Side-chain substitutions in a minibinder against a Shewanella DUF4406 protein

The site on this DUF4406 domain-containing protein from Shewanella posed a problem of mixed chemistry. Nonpolar side chains on a target helix lay among acidic ones, with more acidic groups in neighbouring loops, so a binder had to cover a greasy surface while accommodating charges that are costly to remove from water. A 79-residue helical minibinder addressed the site through its first and third helices. All structures and binding effects described here were computed, and would need confirmation by experiment.

The target sequence was: MFRSKVYIAGPMSGLVDCNRSAFNLAADVQKELGKIVINPAILPAGLSEAEYMQICIPMLMCADEIYVLDGWELSDGAMAEKALAKKLDLKIVYQEGVDHDIALLGLTASA

The starting binder sequence was: DAESFLRALLRVLRRRARREGPEGRAARRALKAIARALNGEEFVPYPSADETDDPEEARFLRNILRYAERLLRELARRR

In silico complex, binder last:
């Protein structure tokens, strides 16, 4: 049986170890769902954005889907990974689901 | 699918609940909160000040409870 491979994407830079907890929780849940999980939170702290992307792009390209954590819009790295995932036609699943996109549209409409 | 996700989350939390320290404490508190919500009690998606003097525990618990709230909301929508 095929096990889908899922890459976890989300904000990391400028955040304390508590955001690794978000990556790790999502990874554990995906593993329980039978997925092969590719979790960039295993990488050490202290990498530059360029170094992080150089490592994570091949990791993302191995995946069948991307799971996008809350706060991804505030992260240039996560936005880049999502854009690449879209170009590669990966399945995109958001932690927020539809609610985040609706909230963003609501702010635009209010303006 | 929200039911499958919640069941997976509960299995993860049960494993974490055996750990010492803030992650285990957060998992045990989260399991209790989710069980109460499934029995019809109101779900509180954040830790109370009395329950968490440890900022690391509070961060773990908040993350779990936000996750659980989202899943519980999706289940209510789907019937």
């Amino acid at each position: 049986m095929f096990r889908s491979k899922v890459y976890i994407a989300g904000p990391m830079s400028g955040l304390v170890d508590c955001n690794r907890s978000a990556f790790n929780l999502a990874a554990d849940v995906q593993k329980e769902l039978g997925k092969i999980v590719i979790n960039p939170a295993i990488l050490p702290a202290g990498l530059s954005e360029a170094e992080y992307m150089q490592i994570c792009i091949p990791m993302l390209m191995c995946a069948d889907e991307i799971y996008v954590l809350d706060g991804w819009e505030l992260s240039d790295g996560a936005m880049a990974e999502k854009a690449l995932a879209k170009k590669l036609d990966l399945k995109i699943v958001y932690q927020e689901g539809v609610d985040h996109d609706i909230a963003l549209l609501g702010l635009t409409a209010s303006a | 699918d929200a039911e499958s996700f919640l069941r997976a989350l509960l299995r993860v939390l049960r494993r974490r609940a055996r750990r010492e320290g803030p992650e285990g404490r957060a998992a045990r508190r989260a399991l209790k909160a989710i069980a109460r919500a499934l029995n019809g009690e109101e779900f509180v998606p954040y830790p109370s000040a009395d329950e968490t003097d440890d900022p690391e525990e509070a961060r773990f618990l908040r993350n779990i409870l936000r996750y659980a709230e989202r899943l519980l909301r999706e289940l209510a929508r789907r019937r």

The first mutant was A8L, in the binder's first helix, where Ala8 lay against target Glu32 and Leu33. The predicted effect on binding was sharply downward. No reliable bound arrangement emerged, possibly because leucine needed more room than the target helix allowed.

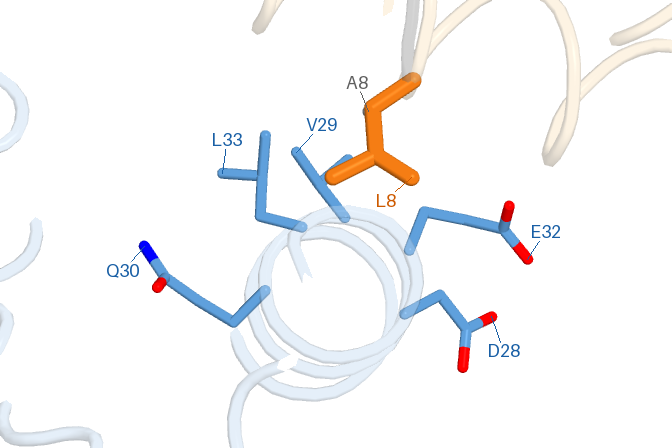
A8L overlaid on the earlier pose near target Val29, Glu32 and Leu33, with the old side chain gray, the new one orange and target residues blue. In every panel, a dashed line is a polar contact in that particular model; a bond that most other predictions lack is treated as absent in the text.

L9Y replaced the adjacent leucine, which touched target Val29. This substitution weakened predicted binding. The binder shifted: Tyr9 met target Leu25 instead, binder Ala2 and Phe5 reached the target's C-terminal segment, and binder Asn63 left target Ala22. The aromatic ring probably did not fit the space that leucine had occupied.

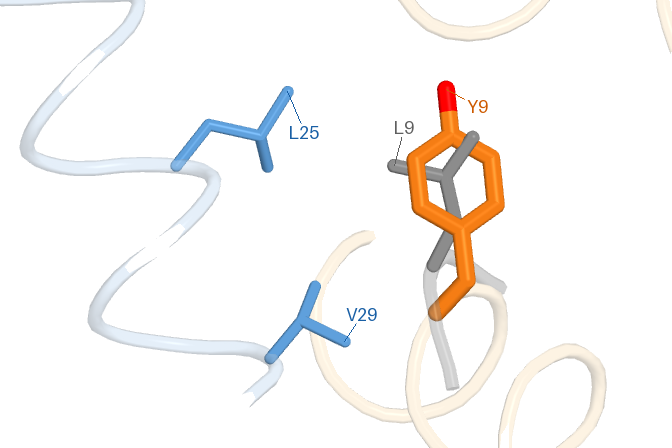
L9Y with target Leu25 and Val29, the old binder overlaid on the new pose.

V12E put a carboxylate in place of a valine resting on target Asp28, Val29 and Glu32. Placed in the best design so far, it shifted predicted binding very unfavorably. The complex could not be modelled with confidence, plausibly because a nonpolar contact had been exchanged for a negative charge between two acids.

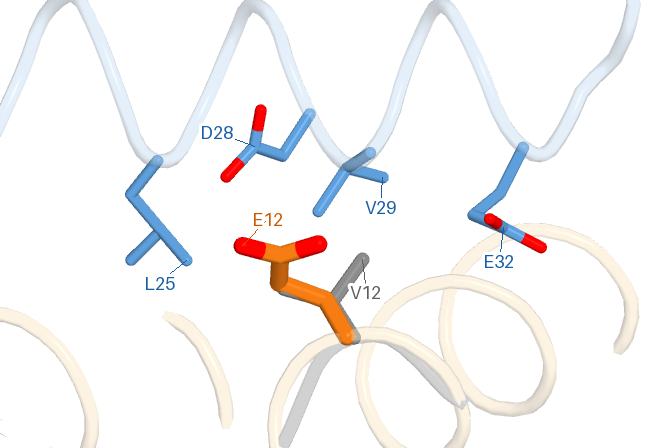
V12E overlaid on the earlier pose near target Leu25, Asp28, Val29 and Glu32.

In the third helix, F60L shortened a side chain that contacted target Ser21. The mutant roughly tied with the best design so far on predicted affinity and was not kept. Leu60 only grazed the serine, while binder Leu9 gained contact with target Leu25. The ring therefore seemed to contribute little.

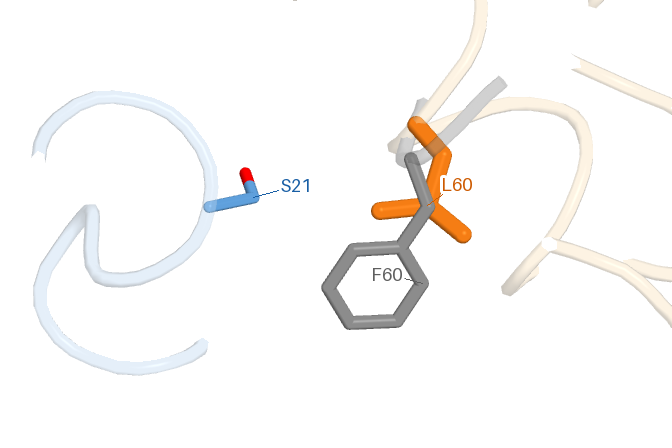
F60L beside target Ser21.

L9W introduced the largest aromatic side chain at the binder's contact with target Val29. Computed binding moved steeply downward, and no dependable complex was found. Together with the tyrosine result, this suggested that position 9 had little room for a ring.

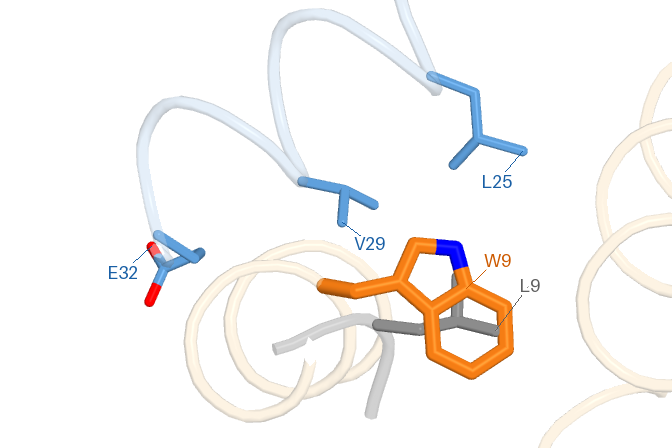
L9W overlaid on the earlier pose near target Leu25, Val29 and Glu32.

V12S placed a small, uncharged side chain where valine met target Asp28, Val29 and Glu32. It greatly weakened predicted binding, leaving the binder's placement uncertain. Charge repulsion could not explain both this result and that of glutamate, so their more likely common cost was the loss of valine's nonpolar surface.

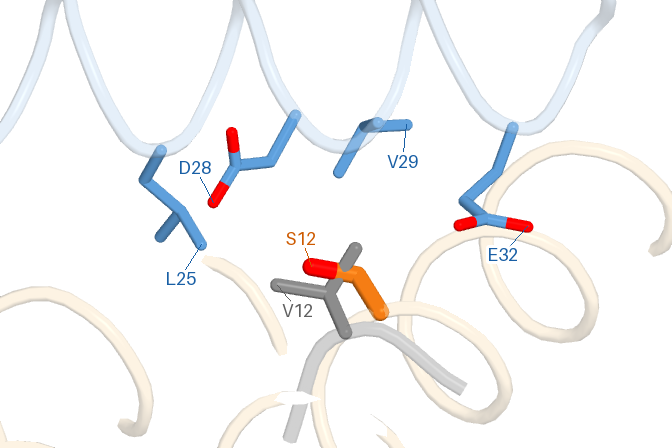
V12S near target Leu25, Asp28, Val29 and Glu32.

A8S added a hydroxyl to the alanine facing target Glu32 and Leu33. In the best design so far, it shifted modelled binding strongly for the worse, and no credible pose resulted. Serine is scarcely larger than alanine, so the position appeared to need a side chain that was nonpolar as well as small. Serine's lower helix propensity may also have mattered.

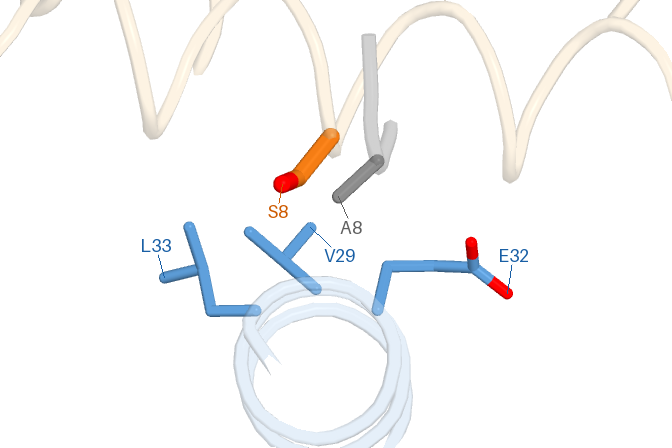
A8S near target Val29, Glu32 and Leu33.

R11E reversed the charge of an arginine that touched target Glu32 and formed a salt bridge with it. On predicted affinity the mutant was about level with the best design so far, which was retained. Glu11 stayed against Glu32 despite their like charges, and binder Asn63 lost contact with target Ala22. Water may have screened the pair, and the binder still had Arg15 available to partner Glu32.

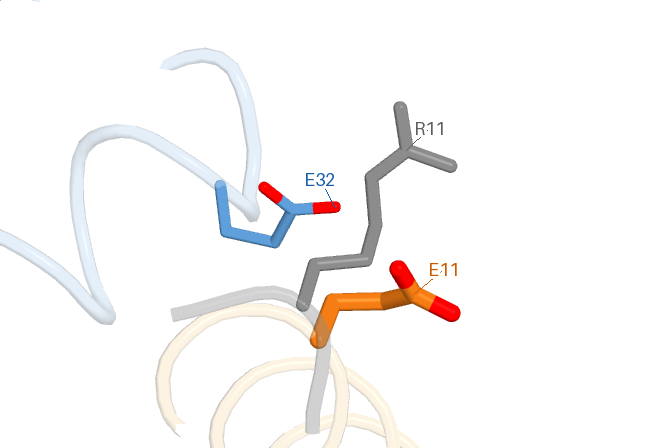
R11E beside target Glu32.

R59I changed a third-helix arginine that had no persistent contact with the target. The direction of predicted binding was upward, and this mutant became the best design so far. Ile59 settled against target Val16, and binder Ile64 gained contact with target Leu25. A branched hydrocarbon probably suited the loop valine better than a flexible, charged chain, extending the nonpolar interface.

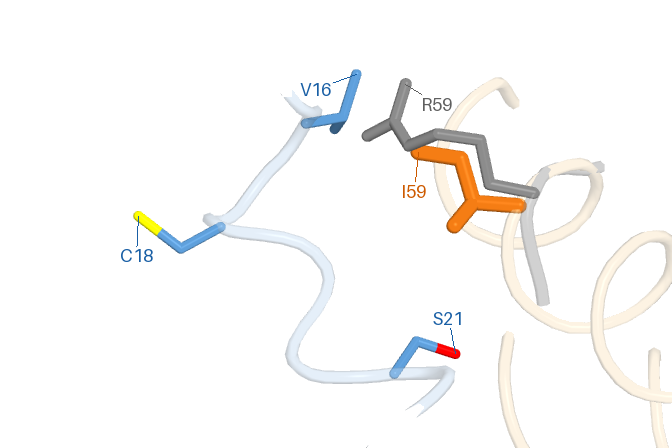
R59I near target Val16, Cys18 and Ser21.

F5M, made with Ile59 in place, exchanged the ring lying against target Leu33 and Tyr67 for a flexible thioether. It left predicted binding essentially unchanged and was not carried forward. Met5 reached only the tyrosine, suggesting that contact with Leu33 from this position was dispensable.

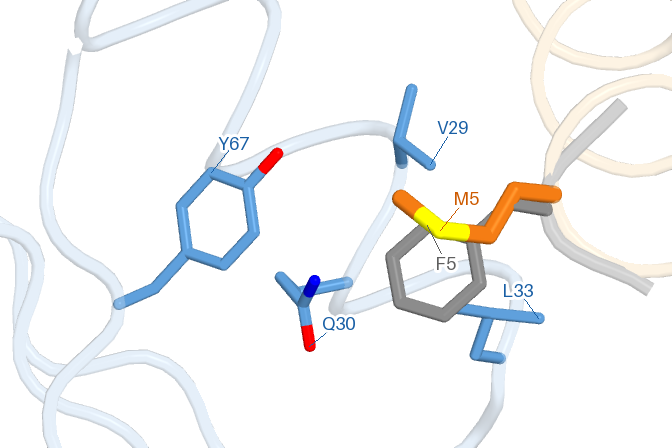
F5M near target Val29, Gln30, Leu33 and Tyr67.

R70Y altered an arginine that, in the best design so far, touched target Gln95 and Glu96 and hydrogen-bonded to the Gln95 backbone. It shifted computed binding favorably and was adopted. Tyr70 lay against target Asp70, Gln95 and Glu96 and hydrogen-bonded to the aspartate. Binder Arg66 also formed a salt bridge with that aspartate, and binder Tyr67 gained packing against target Tyr67 and Gln95. Tyrosine probably suited these loops by combining a broad surface with a donor for the carboxylate.

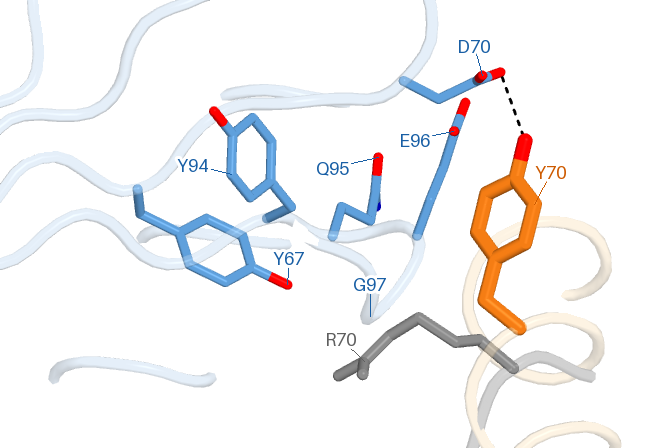
R70Y near target Tyr67, Asp70, Gln95 and Glu96.

D1S/F5E changed both the terminal aspartate, which had no steady target contact, and the phenylalanine against target Leu33 and Tyr67. The mutant won on predicted affinity and became the best design so far. Ser1 likewise stayed clear of the target, whereas Glu5 hydrogen-bonded to target Tyr67. Binder Arg16 gained contact with target Leu25, and the packing between the two Tyr67 residues was lost. Pairing a carboxylate with the tyrosine hydroxyl was a plausible source of the gain, but neither substitution was tested alone.

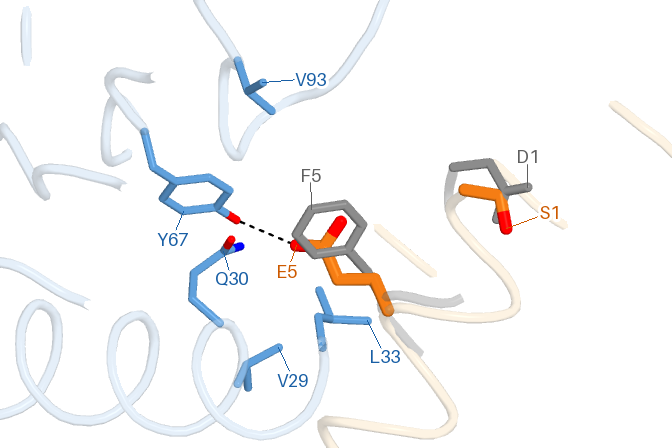
D1S/F5E with target Val29, Gln30, Leu33, Tyr67 and Val93.

R66Y/R77K replaced the arginine salt-bridged to target Asp70 and another with no lasting target contact. Predicted binding fell steeply. Tyr66 touched target Asp70 and hydrogen-bonded to it and to Glu96, while Lys77 remained uninvolved. Binder Tyr70 traded its hydrogen bond to the aspartate for one to the Glu96 backbone, and binder Leu9 and Arg16 both left target Leu25. The new hydrogen bonds may not have repaid the lost ion pair and packing, although the two substitutions were not separated.

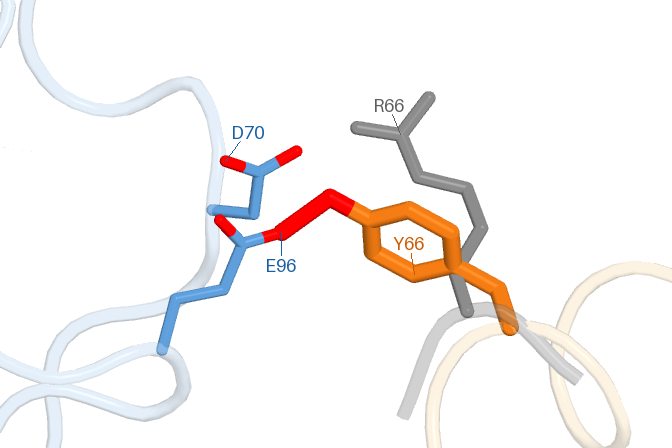
R66Y near target Asp70 and Glu96.

F60L/Y70D changed the phenylalanine on target Ser21 and the tyrosine spanning target Asp70, Gln95 and Glu96. The pair weakened modelled binding. Leu60 hardly reached Ser21, and binder Asn63 lost target Ala22. The new aspartate packed only against Glu96 and sat near the like charge of target Asp70. Since F60L alone had been neutral in the starting design, Y70D was the likelier cause.

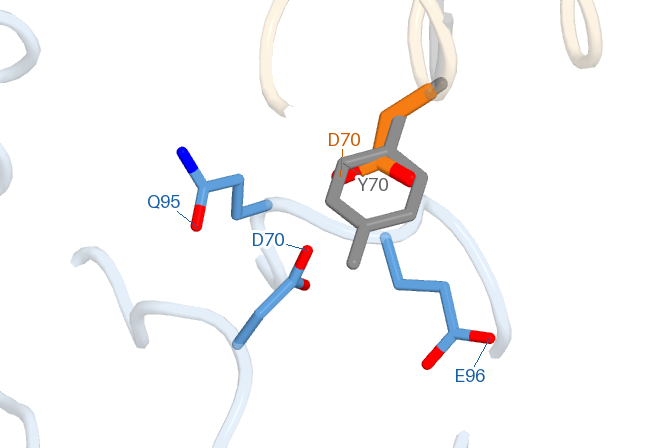
Y70D near target Asp70, Gln95 and Glu96.

A8V/N63M enlarged the alanine against target Leu33 and replaced an asparagine that hydrogen-bonded to target Ser21 and touched Ala22. In the best design so far, these substitutions shifted predicted binding very unfavorably, and no trustworthy complex was obtained. Crowding by valine would fit the earlier sensitivity of position 8, but losing the asparagine's hydrogen bond could also have contributed.

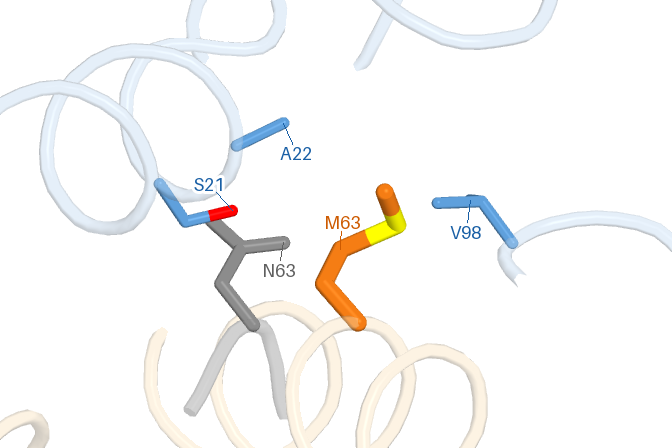
N63M near target Ser21, Ala22 and Val98.

A8E/Y70H put a charge at the alanine facing target Leu33 and a smaller ring at the tyrosine bound to target Asp70, Gln95 and Glu96. Against the best design so far, the mutant lost heavily on predicted affinity. It had no well-defined pose. Glutamate was probably too large and polar for position 8, although the effect of histidine could not be distinguished.

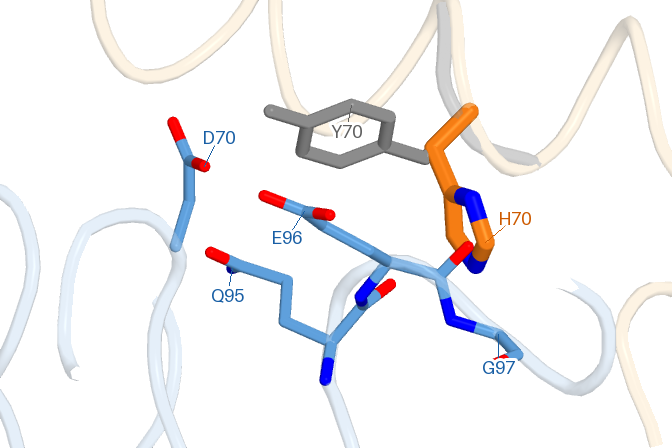
Y70H overlaid on the earlier pose near target Asp70, Gln95, Glu96 and Gly97.

The best design overall carried D1S/F5E/R59I/R70Y. It was predicted to bind far better than the starting design, with a confidently modelled interface.

Its sequence was: SAESELRALLRVLRRRARREGPEGRAARRALKAIARALNGEEFVPYPSADETDDPEEAIFLRNILRYAEYLLRELARRR

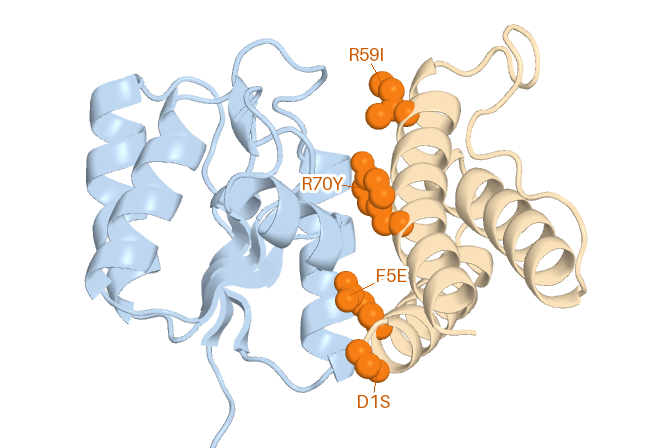
The final complex, with the target pale blue, the binder pale orange and side chains differing from the start as orange spheres.

Taken together, the predictions favored a compact nonpolar core of binder Ala8, Leu9 and Val12 against the target helix bearing Leu25, Val29 and Leu33. They disfavored larger or polar side chains at position 8, aromatic rings at 9 and polar ones at 12. On the third helix, they favored isoleucine at 59 for target Val16 and tyrosine at 70 for target Asp70, Gln95 and Glu96. Evidence from double mutants, necessarily less certain, supported glutamate at 5 for target Tyr67, keeping binder Asn63 for Ser21 and Arg66 for Asp70, and avoiding an acid at 70. Binder positions 11 and 60 tolerated the substitutions tried. The target thus appeared to want closely fitted hydrocarbon at the centre of the site and hydrogen-bonding or oppositely charged partners around it.